Nanobody substitutions against an Amycolatopsis tyrosine-protein phosphatase

The target is a tyrosine-protein phosphatase from Amycolatopsis: MDRSRWVDWEGFFNARDLGGLPTRDGRVTRFGAFFRSAQPGFVTEAGWAAARAAGLRTVVDLRNAEEIREEAPPREITRLEIPLDDQEDAEFWRHIKENGLDGSPLYYRPFLARKANRCAALITALARAEPGVLFHCGAGRDRAGLTTLLVLSLAGVPAETIAEDYELSTRALVPLFARLGEPDQGPMIAVMLARHGTTARAAILATLGEFDARALLLEAGVEEADLDSIRDRLVA

The starting binder is a nanobody, numbered sequentially along its chain: QLQLVESGGGLVQAGGSMRLSCAASGTGKIYSMGWHRQAPGKQRELVAKIRDDGTIYDDSVKGRFTISRDNTKNTVYLQMNSLKVEDTAVYYCAAFVGNPSLGLYWGQGTQVTVSS

The two are predicted to dock like this:
């Protein structure tokens, strides 16, 4: 298990493979099936070449259209736009922001309850995309973190391991903020979580407590074959 | 939602001057705005940024480029003087907004070409 989950593709930030993670039934997730990252605005030609050489074939962009301002990836890499947030629901997002739930996993439970249809569309797209799939948002922390939570849950990865993966983003984002010339967000997010009496880890564990990703997604309309495809790519 | 619109790019002779503008429209508090550039085959790099607590310049442009902001119009300007061939790049406006995720927005970029 010495293969690193971190990718060294030039210009990718907060970028890692979902391989190498233990499952509850004693297997290990496969490398090269799914990747997560921050937005690709800094990716170079060499970075795309390295990603393609590592097996990347599809990029799934979770951002709203107005966040997308960079050049498309090379034509050999398929790009899919699957906006996750449902920004048109202004009441939902006002509530999330006013209660300090944004920027951390605190919004995951209300999001899963109200936006299961968006999660279903996303999971279906991931299942049908040409394998070697990277999904990303702006920071690769929150929308990508929710996507990772769903994908790893389907593969049978334990809640503690999913929480540990989420926590990696805190340090992994420091270089992105430095590159942008912006202060790191970590301290402010930690303060907001503490006001809710929790941590990022605890919030992920609470989200996963009585959580059944397969049942949620089936009820939201995802086909069993698509859920099986995601699991099998990771642990078959 | 926030949109960034750049203007002012084009072709200029070495030693010349050019001014880029970037207007932000939409909702959200903007913490900072700035400019990055990407030359062919190179990584996108910070050029200049303006925040409430000051400005930041890349060493290669200090003394030649000046960033300024008109908060009443949510617009940032980059005055580029004494231009060099090495300044040739696509220049991207960027804005950082306190949003649920990163809150980072990019413009589509404007080409600046400095001819010898």
């Amino acid at each position: 298990m010495d293969r690193s989950r971190w990718v060294d593709w030039e210009g990718f930030f907060n970028a890692r493979d979902l391989g190498g993670l233990p499952t509850r039934d004693g297997r290990v997730t496969r490398f090269g099936a799914f990747f997560r990252s921050a937005q690709p605005g800094f990716v170079t030609e060499a970075g795309w070449a390295a990603a393609r050489a590592a097996g990347l074939r599809t990029v799934v962009d979770l951002r709203n259209a107005e966040e997308i301002r960079e050049e498309a990836p090379p034509r050999e890499i398929t790009r899919l736009e699957i906006p996750l947030d449902d920004q048109e629901d202004a009441e939902f997002w006002r509530h999330i922001k006013e209660n300090g739930l944004d920027g951390s996993p605190l919004y995951y439970r209300p999001f899963l309850a109200r936006k299961a249809n968006r999660c279903a569309a996303l999971i279906t797209a991931l299942a049908r995309a040409e394998p070697g799939v990277l999904f990303h948002c702006g920071a690769g922390r929150d929308r990508a973190g929710l996507t990772t939570l769903l994908v790893l849950s389907l593969a049978g990865v334990p809640a503690e391991t999913i929480a540990e993966d989420y926590e990696l983003s805190t340090r992994a984002l420091v270089p992105l903020f430095a590159r942008l010339g912006e202060p790191d967000q970590g301290p402010m997010i930690a303060v907001m979580l503490a006001r809710h009496g929790t941590t990022a880890r605890a919030a992920i564990l609470a989200t996963l407590g009585e959580f059944d990703a397969r049942a949620l997604l089936l009820e939201a309309g995802v086909e069993e074959a698509d859920l099986d495809s995601i699991r099998d790519r990771l642990v078959a | 939602q926030l949109q960034l619109v750049e203007s002012g790019g084009g072709l200029v002779q070495a030693g010349g001057s050019m001014r880029l503008s970037c207007a932000a429209s939409g909702t959200g508090k903007i913490y900072s705005m700035g400019w990055h550039r990407q030359a062919p085959g190179k990584q996108r790099e910070l050029v200049a940024k303006i925040r409430d607590d000051g400005t930041i310049y890349d060493d290669s442009v200090k003394g030649r480029f000046t960033i300024s902001r008109d908060n009443t119009k949510n617009t940032v300007y980059l005055q580029m003087n004494s231009l060099k061939v090495e300044d040739t790049a696509v220049y991207y406006c960027a804005a950082f907004v306190g949003n649920p995720s990163l809150g980072l927005y990019w413009g589509q970029g404007t080409q600046v070409t400095v001819s010898s």

All structures and binding outcomes here are computed predictions rather than measurements.

1. What's the call on N99->Q: keep, cut, or indifferent? Keep; predicted binding improves over the start. In the binder's CDR3, N99 has no steady partner, whereas Q99 rests against target M188, probably because the extra methylene lets it reach that nonpolar side chain. Binder P100 also gains a backbone hydrogen bond to target R141, though the framework loses some contacts. This mutant becomes the running best.

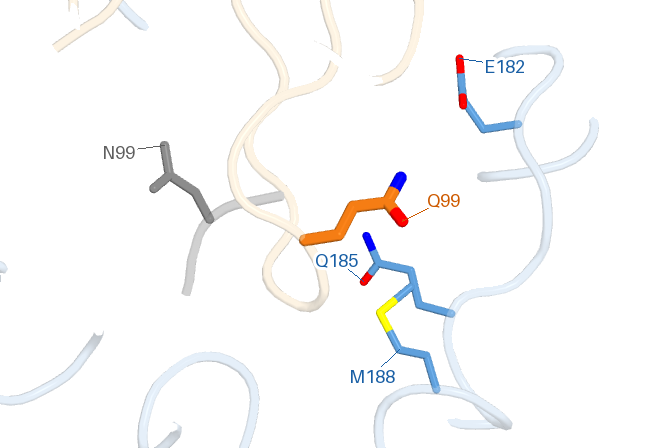
N99->Q, with the old side chain in gray, the new one in orange, and target E182, Q185 and M188 in blue. Dashes in these pictures mark polar contacts in a single prediction; the text counts only contacts that most of the models share.

2. Are G103->Q and Y105->N together expected to enhance or reduce affinity? They are expected to enhance it. Neither CDR3 position holds a steady contact in the running best, but now Q103 meets target E67 and N105 meets target E66. Binder W106 adds a backbone-to-backbone hydrogen bond with E66, while binder Q99 leaves target M188. Polar amides plausibly suit this acidic helix, although neither substitution can be credited alone. Both carry forward.

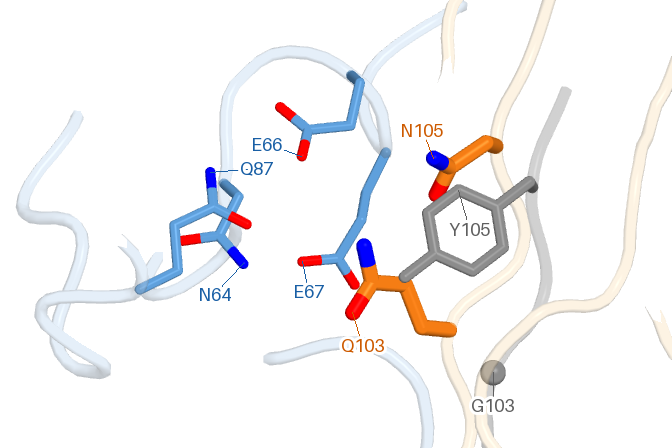
G103->Q and Y105->N beside target N64, E66, E67 and Q87.

3. Suppose R51->Y were present. Would the nanobody become a poorer binder? Yes, it is predicted to be a much poorer one. At this CDR2 position, both arginine and tyrosine hydrogen-bond to the backbone of target G181 and lie against target P183, so the contacts do not explain the drop. R51 stays.

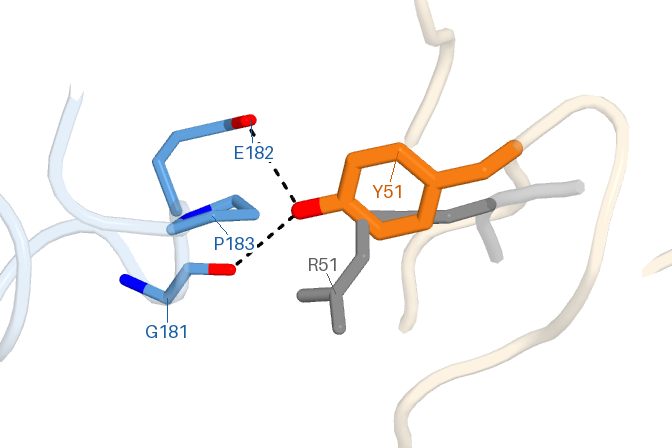
R51->Y with target G181, E182 and P183.

4. What's the likely effect of P100->Y with Q103->S? A large loss in predicted binding. In CDR3, Y100 keeps much of proline's footprint and reaches target M188, but loses target M192 and a backbone hydrogen bond to target Q185. The shorter S103 only grazes target E67. The cost may come from losing proline's rigidity, glutamine's reach, or both. Neither substitution is kept.

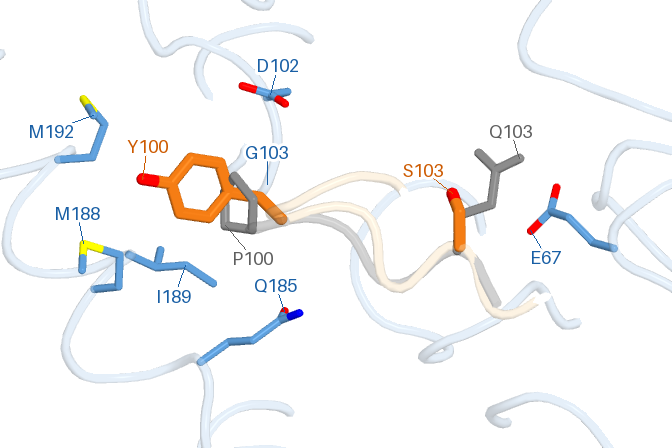
P100->Y and Q103->S among target E67, D102, G103, Q185, M188, I189 and M192.

5. Keep, cut, or indifferent: where does L102->F land? Keep; modelled binding improves. Leucine at this CDR3 position sits against target G138, A139, F177 and L180. Phenylalanine preserves those contacts, extends to target L176 and makes a backbone hydrogen bond to target R143. The larger ring probably fills this mostly hydrophobic patch more completely. F102 joins the running best.

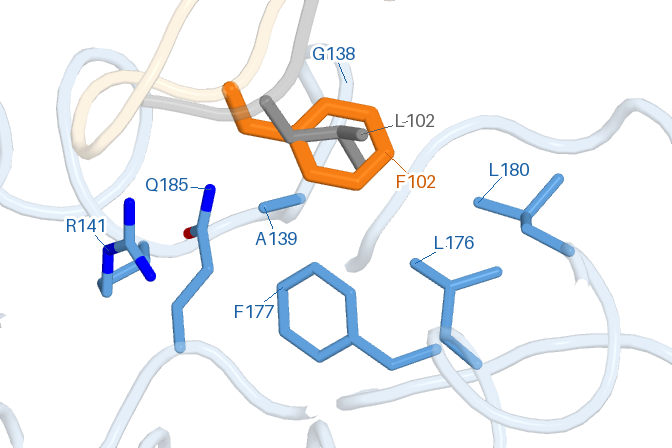
L102->F with target G138, A139, L176, F177 and L180.

6. Should we expect S32->A plus R51->K to raise or lower affinity? The expectation is a sharp fall. In CDR1, alanine lacks the hydroxyl with which S32 hydrogen-bonds to target E182. In CDR2, lysine keeps the positive charge but loses arginine's bond to the target G181 backbone and only brushes target P183. Either loss could be responsible, and the pair is dropped.

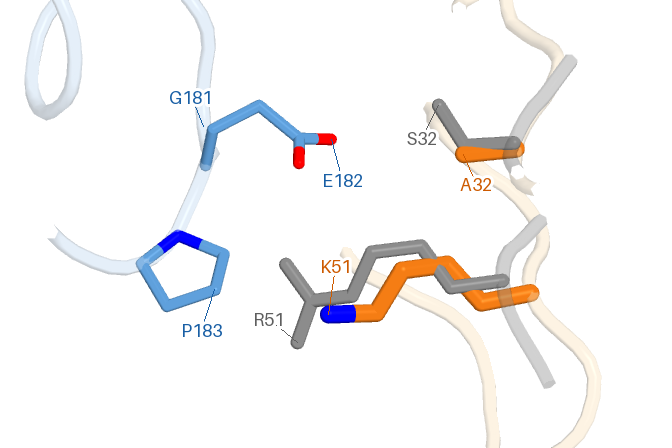
S32->A and R51->K near target G181, E182 and P183.

7. If the binder carried L104->K, would it bind more weakly? Yes, far more weakly, by the prediction. L104 in CDR3 leans on target L180, and replacing it with a charged side chain plausibly spoils that leucine pairing. The mutant cannot be placed reliably on the target, so its contacts are unknown. The running best keeps L104.

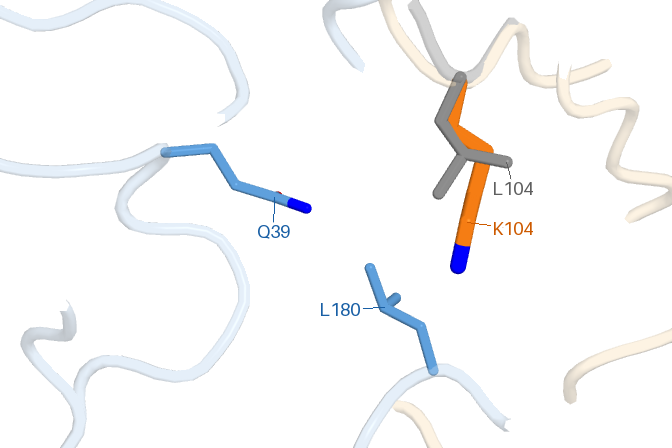
L104->K laid onto the earlier design's pose, with target Q39 and L180.

8. What are V97->W and F102->L likely to do together? They are predicted to cost a great deal of binding. Neither valine nor tryptophan at CDR3 position 97 engages the target steadily. L102 touches target A139, F177 and Q185, but gives up G138, L176, L180 and the backbone bond to R143. That fits the earlier preference for phenylalanine, though the bulky tryptophan may contribute too. Both are discarded.

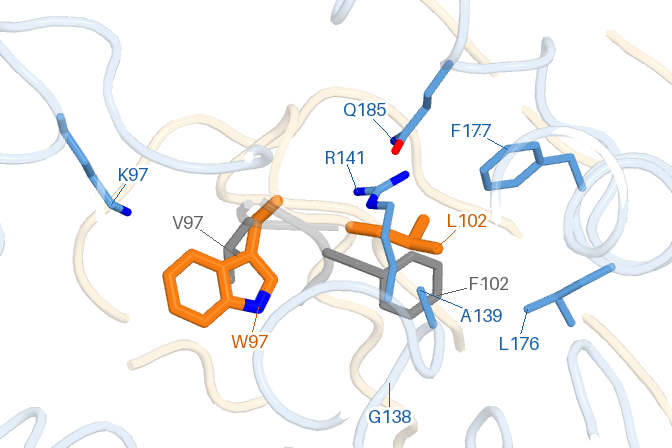
V97->W and F102->L with target K97, G138, A139, L176, F177 and Q185.

9. How would you call S101->G: keep, cut, or indifferent? Indifferent; computed binding is about flat. Serine in CDR3 contacts target D102, while glycine instead makes a backbone hydrogen bond to target Q185. Neighboring binder P100 slips away from target G103 and I189, so gains and losses may cancel. The running best is unchanged.

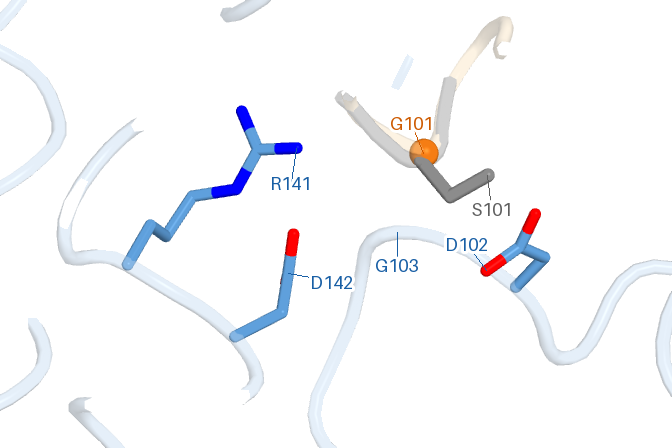
S101->G beside target D102, G103, R141 and D142.

10. Is F96->T combined with S101->G expected to be affinity-enhancing or affinity-reducing? It is expected to be enhancing. In CDR3, F96 sets a nonpolar ring against the charged target E182, whereas T96 keeps the contact and adds a hydrogen bond. G101 only skims the target around D102 and R141. Since S101->G alone changes little, threonine's better match to the carboxylate is the likelier cause, though it may need the glycine alongside. Both enter the running best.

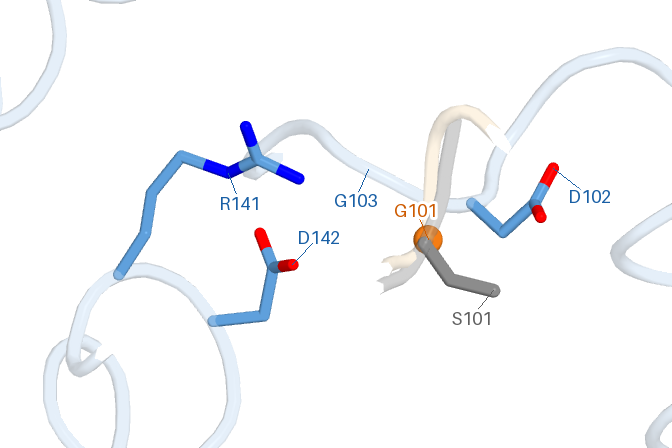
The S101->G substitution of this pair, with target D102, G103, R141 and D142.

11. Suppose P100->N and F102->R were both present. Would binding suffer? Yes, severely, according to the prediction. In the running best, P100 nestles against target G103, M188 and I189, and F102 covers the patch around target F177. Polar or charged replacements probably suit these largely nonpolar surfaces poorly, but the mutant has no dependable modelled pose and the two effects cannot be separated. Neither goes forward.

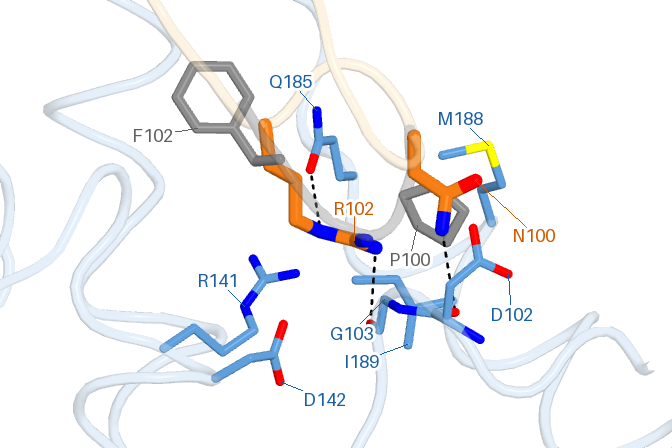
P100->N and F102->R with target D102, G103, R141, Q185, M188 and I189.

12. What's the likely effect of F102->Q on its own? Predicted binding drops steeply. The binder loses the ring that spans target G138, A139, F177, L180 and E182. Where the mutant would sit is uncertain, but the result supports the inference from leucine that this site favors a large hydrophobic side chain. F102 remains.

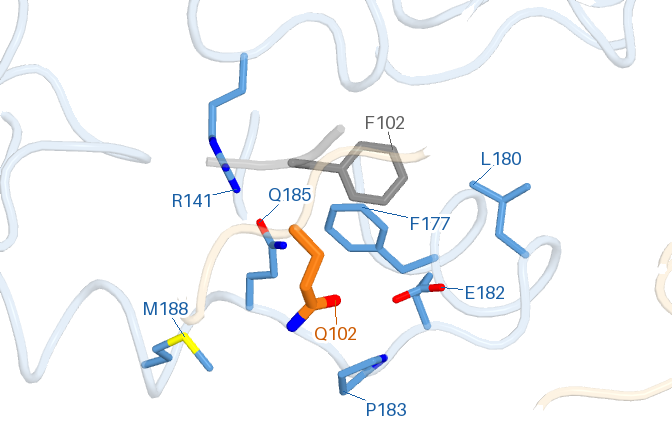
F102->Q laid onto the earlier design's pose, with target R141, F177, L180 and E182.

13. Would R51->K with L104->R be expected to strengthen or weaken binding? The pair is expected to weaken it greatly. K51 has no steady contact, forfeiting arginine's hold on target G181 and P183. R104 still touches target L180 and adds a salt bridge to target E182, while binder framework residue H36 loses L180. The new charge pair apparently cannot make up the losses, whichever substitution causes them. Both are set aside.

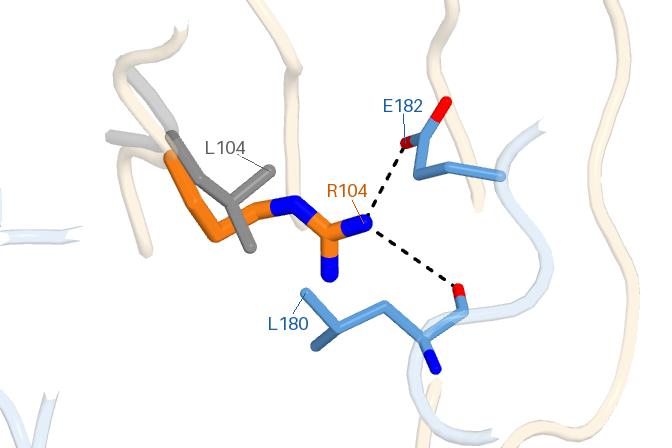
The L104->R substitution with target L180 and E182.

14. What's your call on R51->F plus G98->P: keep, cut, or indifferent? Cut; predicted binding worsens. F51 stays against target P183, but its ring cannot hydrogen-bond to the target G181 backbone. CDR3 position 98 hardly meets the target either way, yet binder Q99 and P100 lose target M188 and I189 respectively, perhaps because proline reshapes the loop. Either substitution could be at fault, and the running best stands.

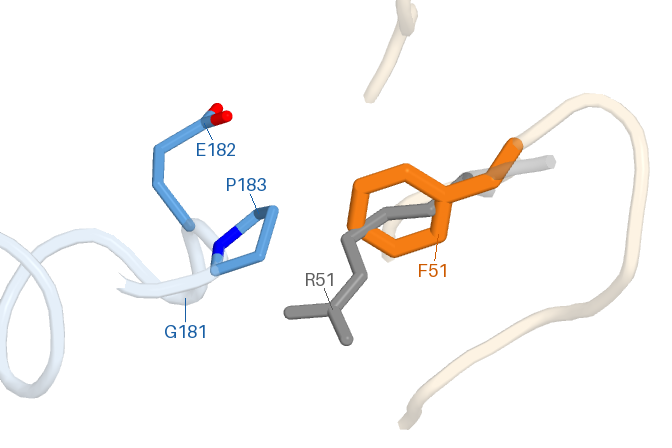
The R51->F substitution with target G181, E182 and P183.

15. With S32->R and F102->L in place, would this be a poorer binder? Yes, it is modelled as a far poorer one. R32 in CDR1 trades serine's hydrogen bond to target E182 for a salt bridge and also reaches target P183. L102 picks up target L176 but loses G138 and E182, and binder W106 loses its backbone bond with target E66. The smaller residue at 102 is a plausible cause, though arginine's own effect is not isolated. Neither is kept.

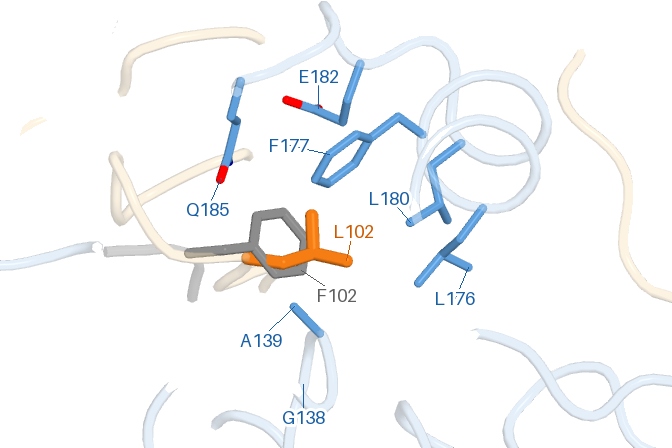
The F102->L substitution with target G138, A139, L176, F177, L180 and E182.

The overall best is mutant 10, which is predicted to bind far better than the start. It carries F96->T, N99->Q, S101->G, L102->F, G103->Q and Y105->N, all in CDR3.

Its sequence is: QLQLVESGGGLVQAGGSMRLSCAASGTGKIYSMGWHRQAPGKQRELVAKIRDDGTIYDDSVKGRFTISRDNTKNTVYLQMNSLKVEDTAVYYCAATVGQPGFQLNWGQGTQVTVSS

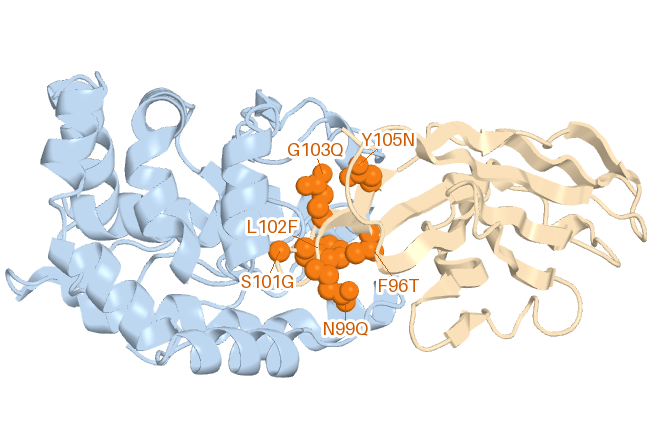
The whole final complex, with the target in pale blue, the binder in pale orange and the side chains that differ from the start as orange spheres.

Against this target, the predictions favor a nonpolar center in CDR3. The clearest preference is for phenylalanine at binder position 102, over target G138, A139, F177 and L180. Leucine at 104 also covers target L180, and proline at 100 sits against target M188 and I189, although it is only ever replaced alongside another substitution.

Around that center, the predictions favor well-placed hydrogen bonding. Binder S32, T96 and K49 engage target E182, and binder R51 reaches the target G181 backbone. Glutamine at binder 99 extends to target M188, while the amides Q103 and N105, supported as a pair, face target E67 and E66 beside binder framework residue W106.

The changes to avoid, by these predictions, are a smaller or polar residue at binder 102, a positive charge at 104 and replacement of R51. An added salt bridge to target E182 is not enough to recommend a design, since both mutants that gain one are predicted to bind much worse.